User: The target is a fibronectin type-II domain-containing protein from Artiodactyla.

Target sequence: EGKCFFPFRYRDGIFYDCVQFKVKHKWCSLNETYEGYWKYCSEEDFAKCVFPFWYRRLIYWECTEDGDSFGKAWCSLTRNYNKDRIWKYCD

Starting antibody Fv, numbered sequentially along each chain: VH: QVQLVQSGAEVKKPGASVKVSCKASGYTFTSYYIHWVRQAPGQGLEWMGYIDPKSGSTKYHQNFKDRVTMTRDTSISTAYMELSRLRSDDTAVYYCARFDGDPDSDDMEDYWGQGTTVTVSS VL: DIVMSQSPSSLSASVGDRVTITCKSSQSLTLESFGKNFLAWYQQKPGKSPKLLIYWADKLQSGVPDRFSGSGSGTDFTLTISSLQPEDFATYYCQQSYRLLTFGQGTKLEIK

This is the structural model for those sequences.
Amino acid sequence: EGKCFFPFRYRDGIFYDCVQFKVKHKWCSLNETYEGYWKYCSEEDFAKCVFPFWYRRLIYWECTEDGDSFGKAWCSLTRNYNKDRIWKYCD
Amino acid sequence: QVQLVQSGAEVKKPGASVKVSCKASGYTFTSYYIHWVRQAPGQGLEWMGYIDPKSGSTKYHQNFKDRVTMTRDTSISTAYMELSRLRSDDTAVYYCARFDGDPDSDDMEDYWGQGTTVTVSS
Amino acid sequence: DIVMSQSPSSLSASVGDRVTITCKSSQSLTLESFGKNFLAWYQQKPGKSPKLLIYWADKLQSGVPDRFSGSGSGTDFTLTISSLQPEDFATYYCQQSYRLLTFGQGTKLEIK
């Protein structure tokens, strides 16, 4: 048991939400740098969108397809995406 | 230097369509939205919507969503606004614009095209 | 849509006068998470594209004379020209960017 630590380092990446590598379910590290302590994510462990957020001189109150080459909806995990560049796809 | 250059004036009949172009230069075209704003003679500014040139995603004002289509061609850095089923009250100057800024700095800047006059008359 | 109402619709003034134009929004444009009012003022001269004068309600755009100033918060905003010049003949618009974009109907300033 424990709480997801965000952001966490795993291999050569930094992750701000639960990840899925070689397993069926998404999981998170329990420490800042992954050292073998982890858990599968429950619904409350996933990173949450920050609304409103700023992107390209607009305020977004909901997920948007803007800026995504594949047309998938996303949101910022901080109030200022232009500054922080931290985001997730919306389900 | 950032520049938005629009296509020339158009005269159309009611029921036709018009497609106005907006060629961007001086910046990375896919990094900024292109907004479209129109102004009927003697009237105020009316925001129509925007397109994200990177994704092609659009957002239209409710008053136009059934008649407007915004597109782009990234190979020539050009945005387009097409308005269909034209009526006489669509007579206006149509502007494209790029809005730039950041709430955590004092860097706010607008770049506007020169405007395209569209006249709809019988 | 957020409705933007300007007052007056038009006015005439002399060179050197102090003029005030107001703008009222149908809902608050203040966003505490940014500490900003999402309200801008534009100037438009006949035959020209609009020019940004003021953003965040009270920040003067670069290159705009300091006789222009903006104030207000929430739903009520004011543009002031402290000493009117001949080149200030124009129509002035407020614009909200709190949710998408909406312009006020404009205020036409004529110089006597």

Advisor: Every structure and outcome here is a computational prediction, with no experimental confirmation.

User: Is a design with serine in place of VH Tyr33, tyrosine in place of VH Ser55 and lysine in place of VH Glu109 an upgrade?

Advisor: Yes, a predicted upgrade, and it becomes the template. VH Tyr33 packs against target Arg56 and Leu58 and hydrogen-bonds to Tyr60 and Asp66, whereas serine only grazes Arg56. VH Tyr55 settles against the target's Gly67 to Ser69 loop, and VH position 109 loses its backbone bond to target Arg57. These contacts don't reveal which swap helps.

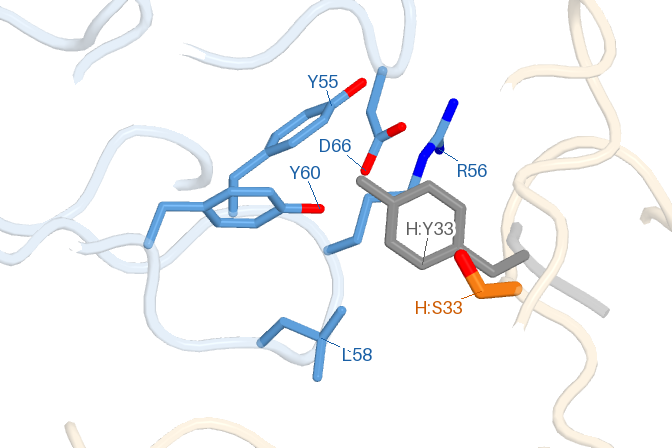
Serine (orange) in place of VH Tyr33 (gray), with target Arg56, Leu58, Tyr60 and Asp66 in blue. Here and below, any dashes link polar atoms that lie close in one sampled model; a bond that most other predictions lack is treated as absent in the text.

User: True or false: with leucine in place of VH Ser57, the antibody no longer binds as well as the template.

Advisor: True, it is predicted to bind far less well. Serine hydrogen-bonds to target Asp66, and with leucine no reliable complex emerges. A bulky, greasy side chain probably suits that carboxylate poorly.

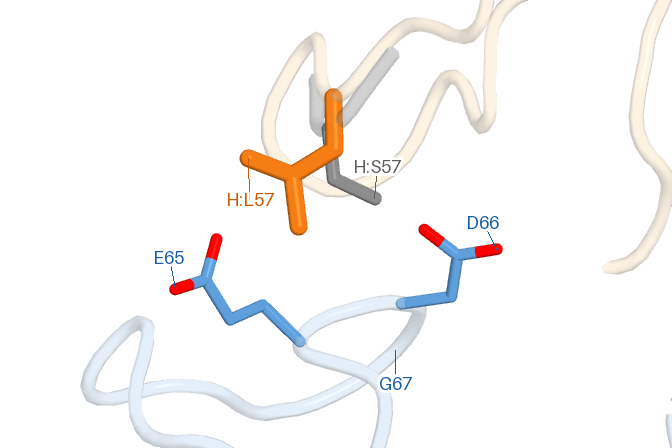
Leucine in place of VH Ser57, with target Glu65, Asp66 and Gly67.

User: Hypothetically, would lysine in place of VH Tyr50 make binding worse or better?

Advisor: Worse, by prediction. Tyrosine lies against target Leu58 and Asp66, hydrogen-bonding to the latter. Lysine still meets Leu58 and forms a salt bridge with Asp66, but the charge pair apparently cannot replace a rigid ring and its hydroxyl.

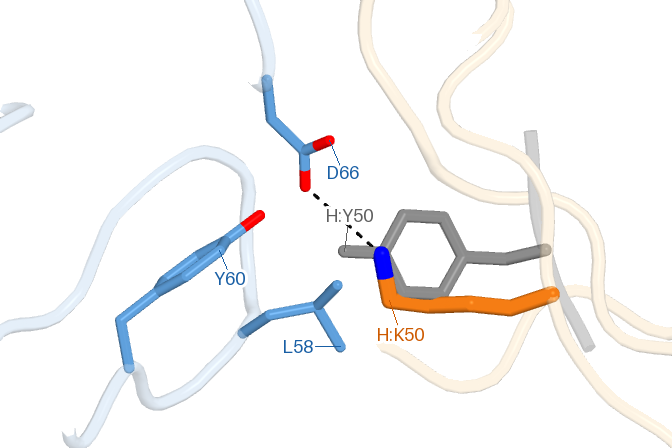
Lysine in place of VH Tyr50, with target Leu58, Tyr60 and Asp66.

User: What verdict would you give aspartate in place of VH Thr30?

Advisor: Neutral; predicted binding is flat, and the template keeps threonine. A glancing contact with target Arg56 becomes a hydrogen bond, but it uses the antibody's backbone, so the side chain may matter little.

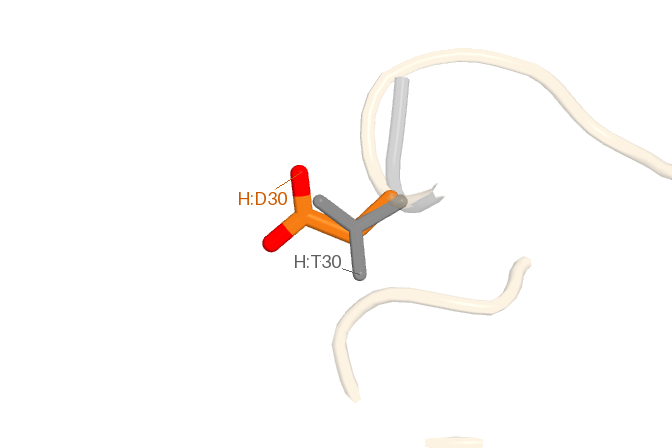
Aspartate in place of VH Thr30, with no target residue near enough to draw.

User: Is it an upgrade to put tryptophan in place of VH Tyr50, lysine in place of VL Ser97 and glycine in place of VL Arg99?

Advisor: No, a large predicted downgrade. The antibody shifts, and tryptophan meets target Arg56 instead of Leu58 and Asp66. Glycine gives up the arginine's packing against target Trp61, while lysine, like the serine before it, makes little contact. The blame can't be assigned to one swap.

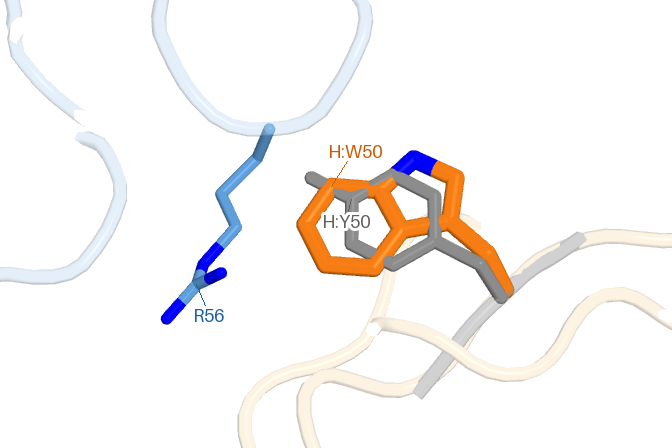
Tryptophan in place of VH Tyr50 near target Arg56, with the old binder overlaid on the new pose.

User: True or false: serine in place of VH Tyr55 weakens binding relative to the template.

Advisor: False; predicted binding improves, and this is the new template. The restored serine trades packing along target Gly67 to Ser69 for a hydrogen bond to the target's Glu65 backbone. VH Lys54 now rests on that loop, and VH Ser33 bonds to target Arg56, so a small polar residue seems to fit better. Only VH Ser33 and Lys109 now differ from the start, so the gain over it belongs to that pair.

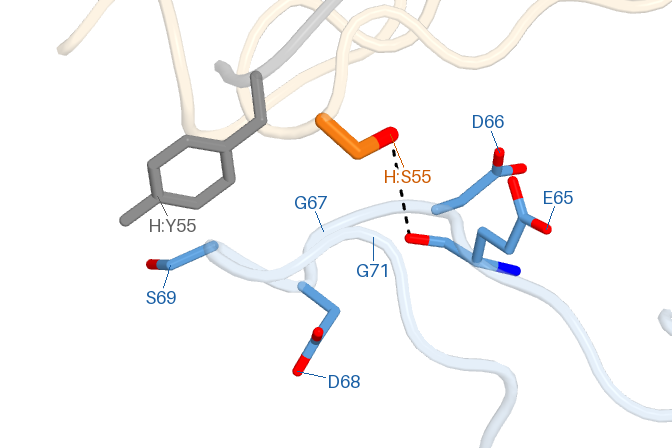
Serine in place of VH Tyr55, with target Glu65 to Ser69 and Gly71.

User: Would alanine in place of VH Tyr32, arginine in place of VH Ser55 and lysine in place of VH Pro103 make binding worse or better?

Advisor: Far worse, in the prediction. In the template, VH Tyr32 only brushes target Arg56, VH Ser55 bonds to target Glu65, and VH Pro103 sits against target Trp54 and Asn80. The variant has no dependable pose. Losing proline might loosen CDR-H3, but that effect isn't isolated.

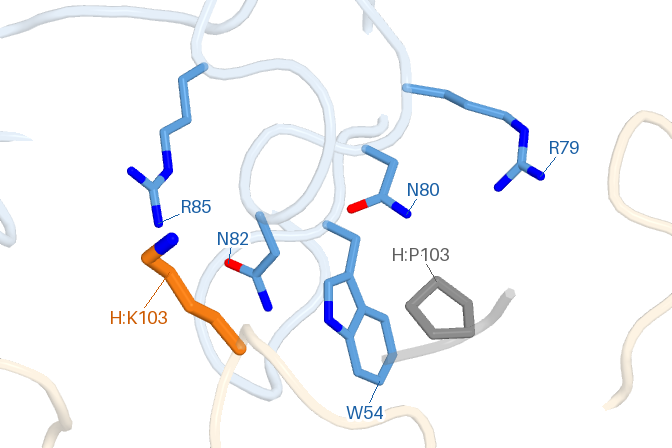
Lysine in place of VH Pro103, overlaid on the earlier pose, with target Trp54, Arg79, Asn80, Asn82 and Arg85.

User: What is your verdict on alanine in place of VH Asp52 with aspartate in place of VH Ser55?

Advisor: Unfavourable; predicted binding drops steeply. VH Asp52 forms a salt bridge with target Arg56 and bonds to the Gly67 backbone, which alanine's side chain cannot do. The other swap puts negative charge where serine meets the target's acidic loop at Glu65. Either could hurt, though the variant can't be placed reliably.

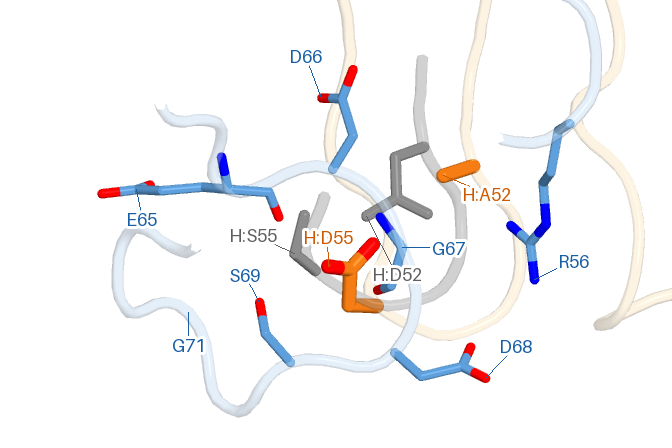
Alanine in place of VH Asp52 and aspartate in place of VH Ser55, with target Arg56 and Glu65 to Ser69.

User: Is tyrosine in place of VH Phe99 an upgrade?

Advisor: No, a predicted downgrade. Both rings lie against target Arg57, but the backbone bonds that VH Asp100 and Lys109 make to it in the current template disappear. The added hydroxyl may disturb how CDR-H3 wraps that arginine.

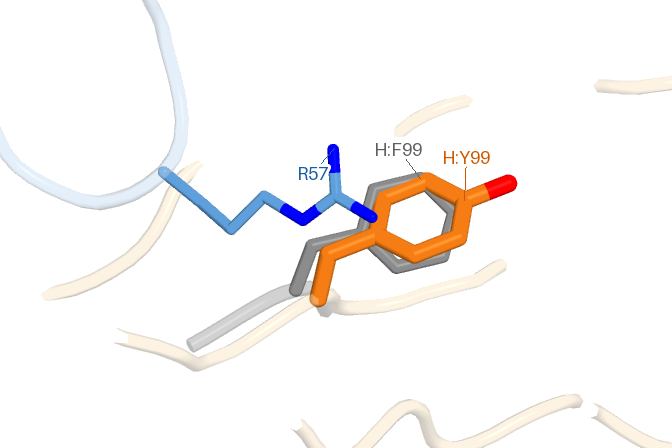
Tyrosine in place of VH Phe99, with target Arg57.

User: True or false: with lysine in place of VH Asp100 and isoleucine in place of VH Asp104, binding falls short of the template's.

Advisor: True, it is expected to bind less well. VH position 100 loses its backbone bond to target Arg57. Isoleucine makes no lasting contact, forfeiting a salt bridge to target Arg79 and a hydrogen bond to Asn80. Removing acids from a loop that faces arginines is a plausible cause.

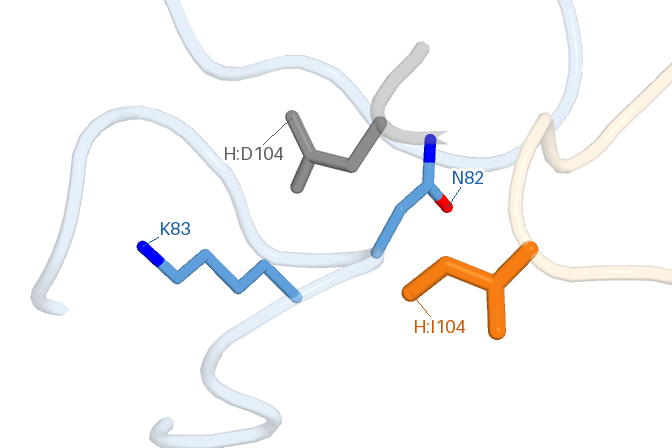
Isoleucine in place of VH Asp104, with target Asn82 and Lys83 and the old binder overlaid on the new pose.

User: Hypothetically, would glycine in place of VH Phe99 be worse or better?

Advisor: Much worse, as modelled. The ring's packing against target Arg57 vanishes, and VH Thr30, Ser31 and Ser33 lose their bonds to target Arg56. The phenylalanine therefore seems to support the interface beyond its own contact.

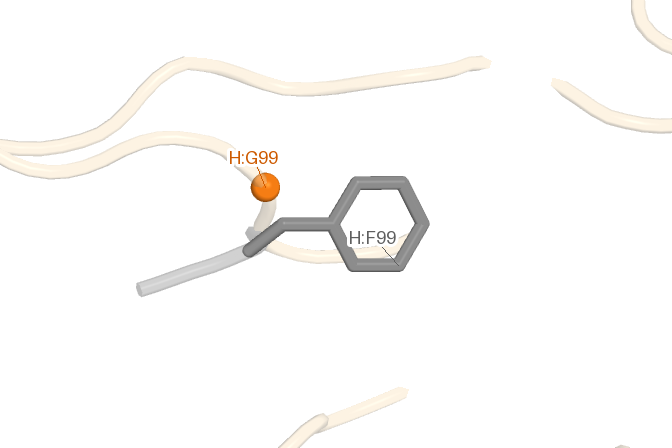
Glycine in place of VH Phe99, with the old binder overlaid on the new pose and no target residue near enough to draw.

User: What verdict would you give aspartate in place of VH Tyr50 with isoleucine in place of VL Leu101?

Advisor: Unfavourable; computed binding goes down sharply. Isoleucine meets target Leu58 more fully than leucine does, but aspartate hardly reaches it and loses the tyrosine's hold on target Asp66. Every design replacing VH Tyr50 so far fares worse, which suggests that its combination of ring and hydroxyl matters.

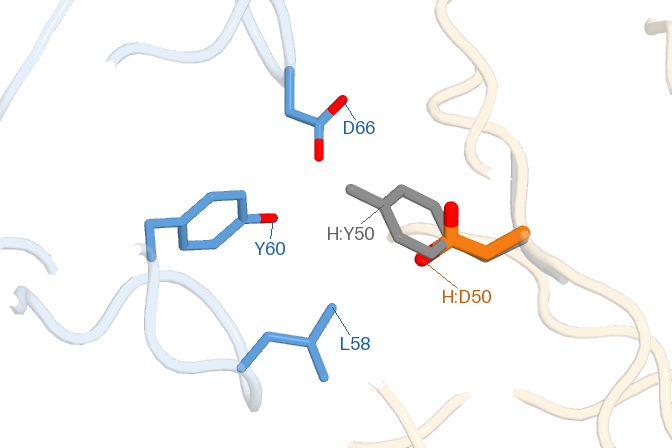
Aspartate in place of VH Tyr50, with target Leu58, Tyr60 and Asp66.

User: Is it an upgrade to have tyrosine in place of VH Asp52, isoleucine in place of VL Leu31 and tryptophan in place of VL Leu101?

Advisor: No, a large predicted downgrade. Tyrosine bonds to target Thr64 and leans on Glu65 and Asp66, but the salt bridge to target Arg56 is gone, as are bonds to it from VH Thr30 and Ser33. Contacts at both VL positions change little, so the VH swap is the likelier cause, though unproven.

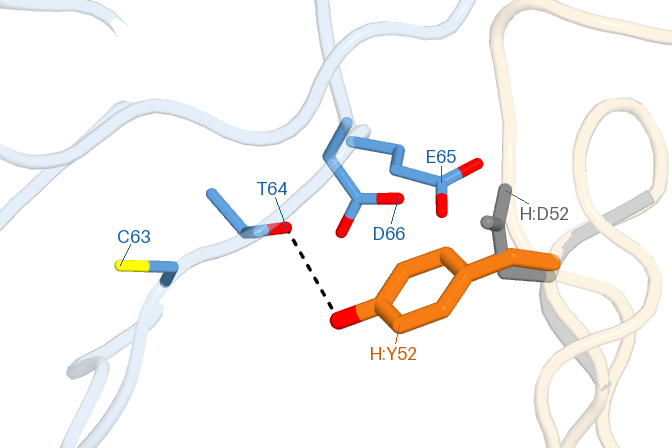
Tyrosine in place of VH Asp52, with target Cys63 to Asp66 and the old binder overlaid on the new pose.

User: True or false: binding suffers with phenylalanine in place of VH Asp52, arginine in place of VH Lys54 and methionine in place of VH Asp100.

Advisor: True, predicted binding is weaker. The pose moves, bringing phenylalanine to target Thr64 and Glu65, arginine to target Gly71, and methionine to target Tyr55, Arg56 and Asp66. This new packing apparently doesn't repay the lost salt bridge and CDR-H1 hydrogen bonds to target Arg56.

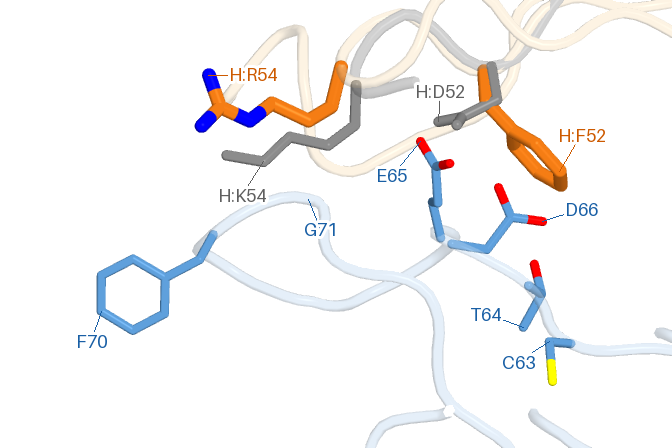
Phenylalanine in place of VH Asp52 and arginine in place of VH Lys54, with target Cys63 to Asp66, Phe70 and Gly71 and the old binder overlaid on the new pose.

User: Would proline in place of VL Phe38 make binding worse or better?

Advisor: Neither better nor worse, by prediction, so the template stands. Phenylalanine touches target Trp54 and Ile59, while proline keeps only Ile59. Nearby VL packing thins too, and the contacts don't explain why this is tolerated.

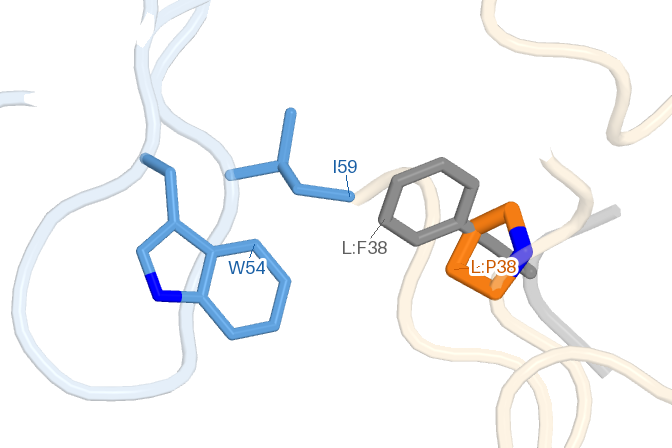
Proline in place of VL Phe38, with target Trp54 and Ile59.

User: What is your verdict on tyrosine in place of VH Phe99 with isoleucine in place of VL Phe34?

Advisor: Neutral; modelled binding is flat, and neither swap is kept. Tyrosine only skims target Arg57. VL Phe34 covers target Phe53, Trp54, Ile59 and Arg79, whereas isoleucine meets Trp54 and Asn80. Since the tyrosine alone is a downgrade, isoleucine may offset it, though how is unclear.

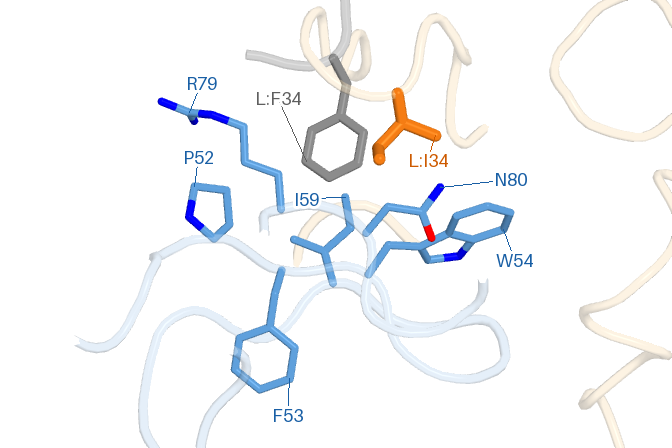
Isoleucine in place of VL Phe34, with target Phe53, Trp54, Ile59, Arg79 and Asn80.

User: Is a design with arginine in place of VH Lys54, methionine in place of VH Asp100 and leucine in place of VL Phe34 an upgrade?

Advisor: No, a predicted downgrade. Arginine stays on the target's Gly67 to Ser69 loop but nears target Arg56, where like charges may repel. Methionine loses the backbone bond to target Arg57, and leucine exchanges target Phe53 and Ile59 for Asn80. Any of these could contribute.

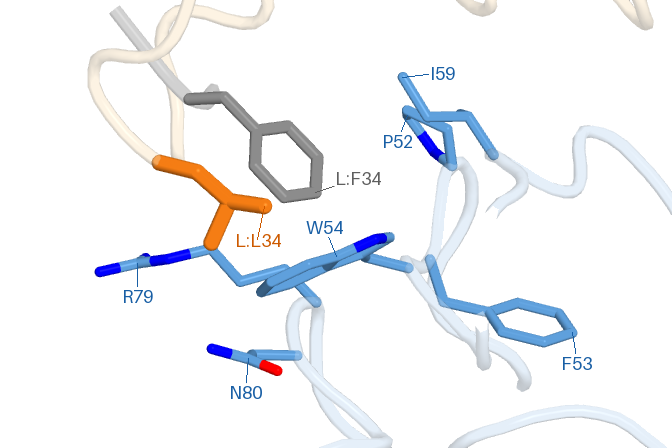
Leucine in place of VL Phe34, with target Phe53, Trp54, Ile59, Arg79 and Asn80.

User: True or false: with threonine in place of VL Tyr98 and tyrosine in place of VL Leu101, the antibody no longer binds as well as the template.

Advisor: False; it is predicted to bind better and becomes the template. Threonine gives up ring packing against target Trp61 but keeps the backbone bond to it. Where leucine scarcely reaches target Leu58, tyrosine packs against it and hydrogen-bonds to the target's Arg57 backbone. That longer, polar-tipped side chain plausibly helps, although neither swap appears alone.

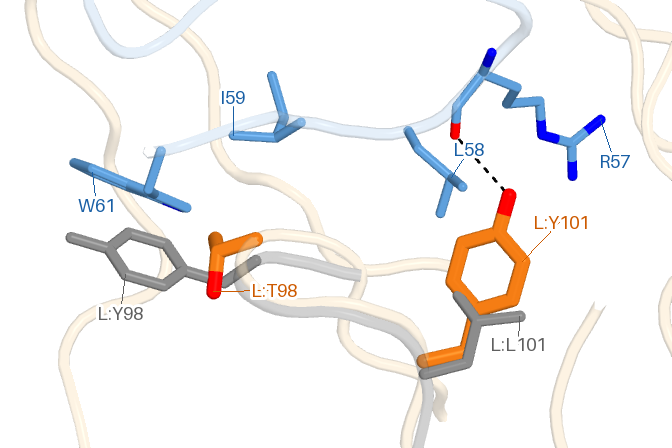
Threonine in place of VL Tyr98 and tyrosine in place of VL Leu101, with target Arg57, Leu58, Ile59 and Trp61.

User: Which design is best overall, and what does this target want from a binder?

Advisor: The latest template is best, with predicted binding far better than the start's. It carries VH Ser33, VH Lys109, VL Thr98 and VL Tyr101.

Its sequence: VH: QVQLVQSGAEVKKPGASVKVSCKASGYTFTSYSIHWVRQAPGQGLEWMGYIDPKSGSTKYHQNFKDRVTMTRDTSISTAYMELSRLRSDDTAVYYCARFDGDPDSDDMKDYWGQGTTVTVSS VL: DIVMSQSPSSLSASVGDRVTITCKSSQSLTLESFGKNFLAWYQQKPGKSPKLLIYWADKLQSGVPDRFSGSGSGTDFTLTISSLQPEDFATYYCQQSTRLYTFGQGTKLEIK

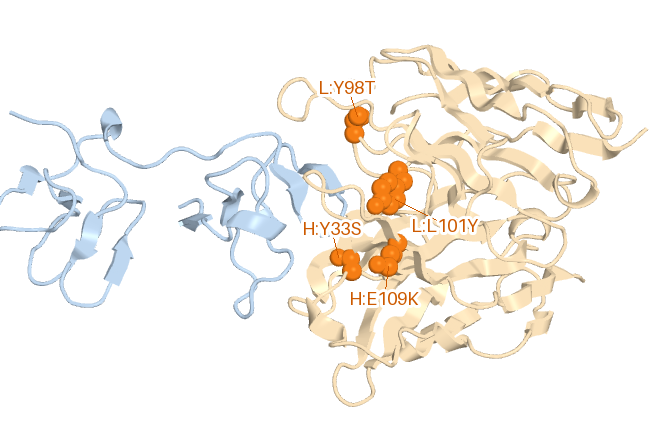
The whole final complex, with the target pale blue, the binder pale orange and side chains that differ from the start as orange spheres.

The predictions favour a binder built around target Arg56, Arg57 and Leu58. Arg56 takes an acid, VH Asp52, plus hydrogen bonds from CDR-H1. Arg57 takes the ring of VH Phe99, a salt bridge from VH Asp110 and bonds from the CDR-H3 backbone. Leu58 suits tyrosines at VH 50 and VL 101, which pack against it while hydrogen-bonding nearby.

On the flanks, the favoured design offers small polar residues, VH Ser55 and Ser57, to target Glu65 and Asp66, and an acid, VH Asp104, to target Arg79. Nonpolar VL residues at 34 and 38 cover target Trp54 and Ile59, with some apparent freedom of shape.

Single swaps argue against lysine at VH 50, tyrosine at VH 55, leucine at VH 57, and glycine or tyrosine at VH 99. Combined swaps warn, less specifically, against removing the acids at VH 52, 100 and 104, even when new contacts appear in exchange.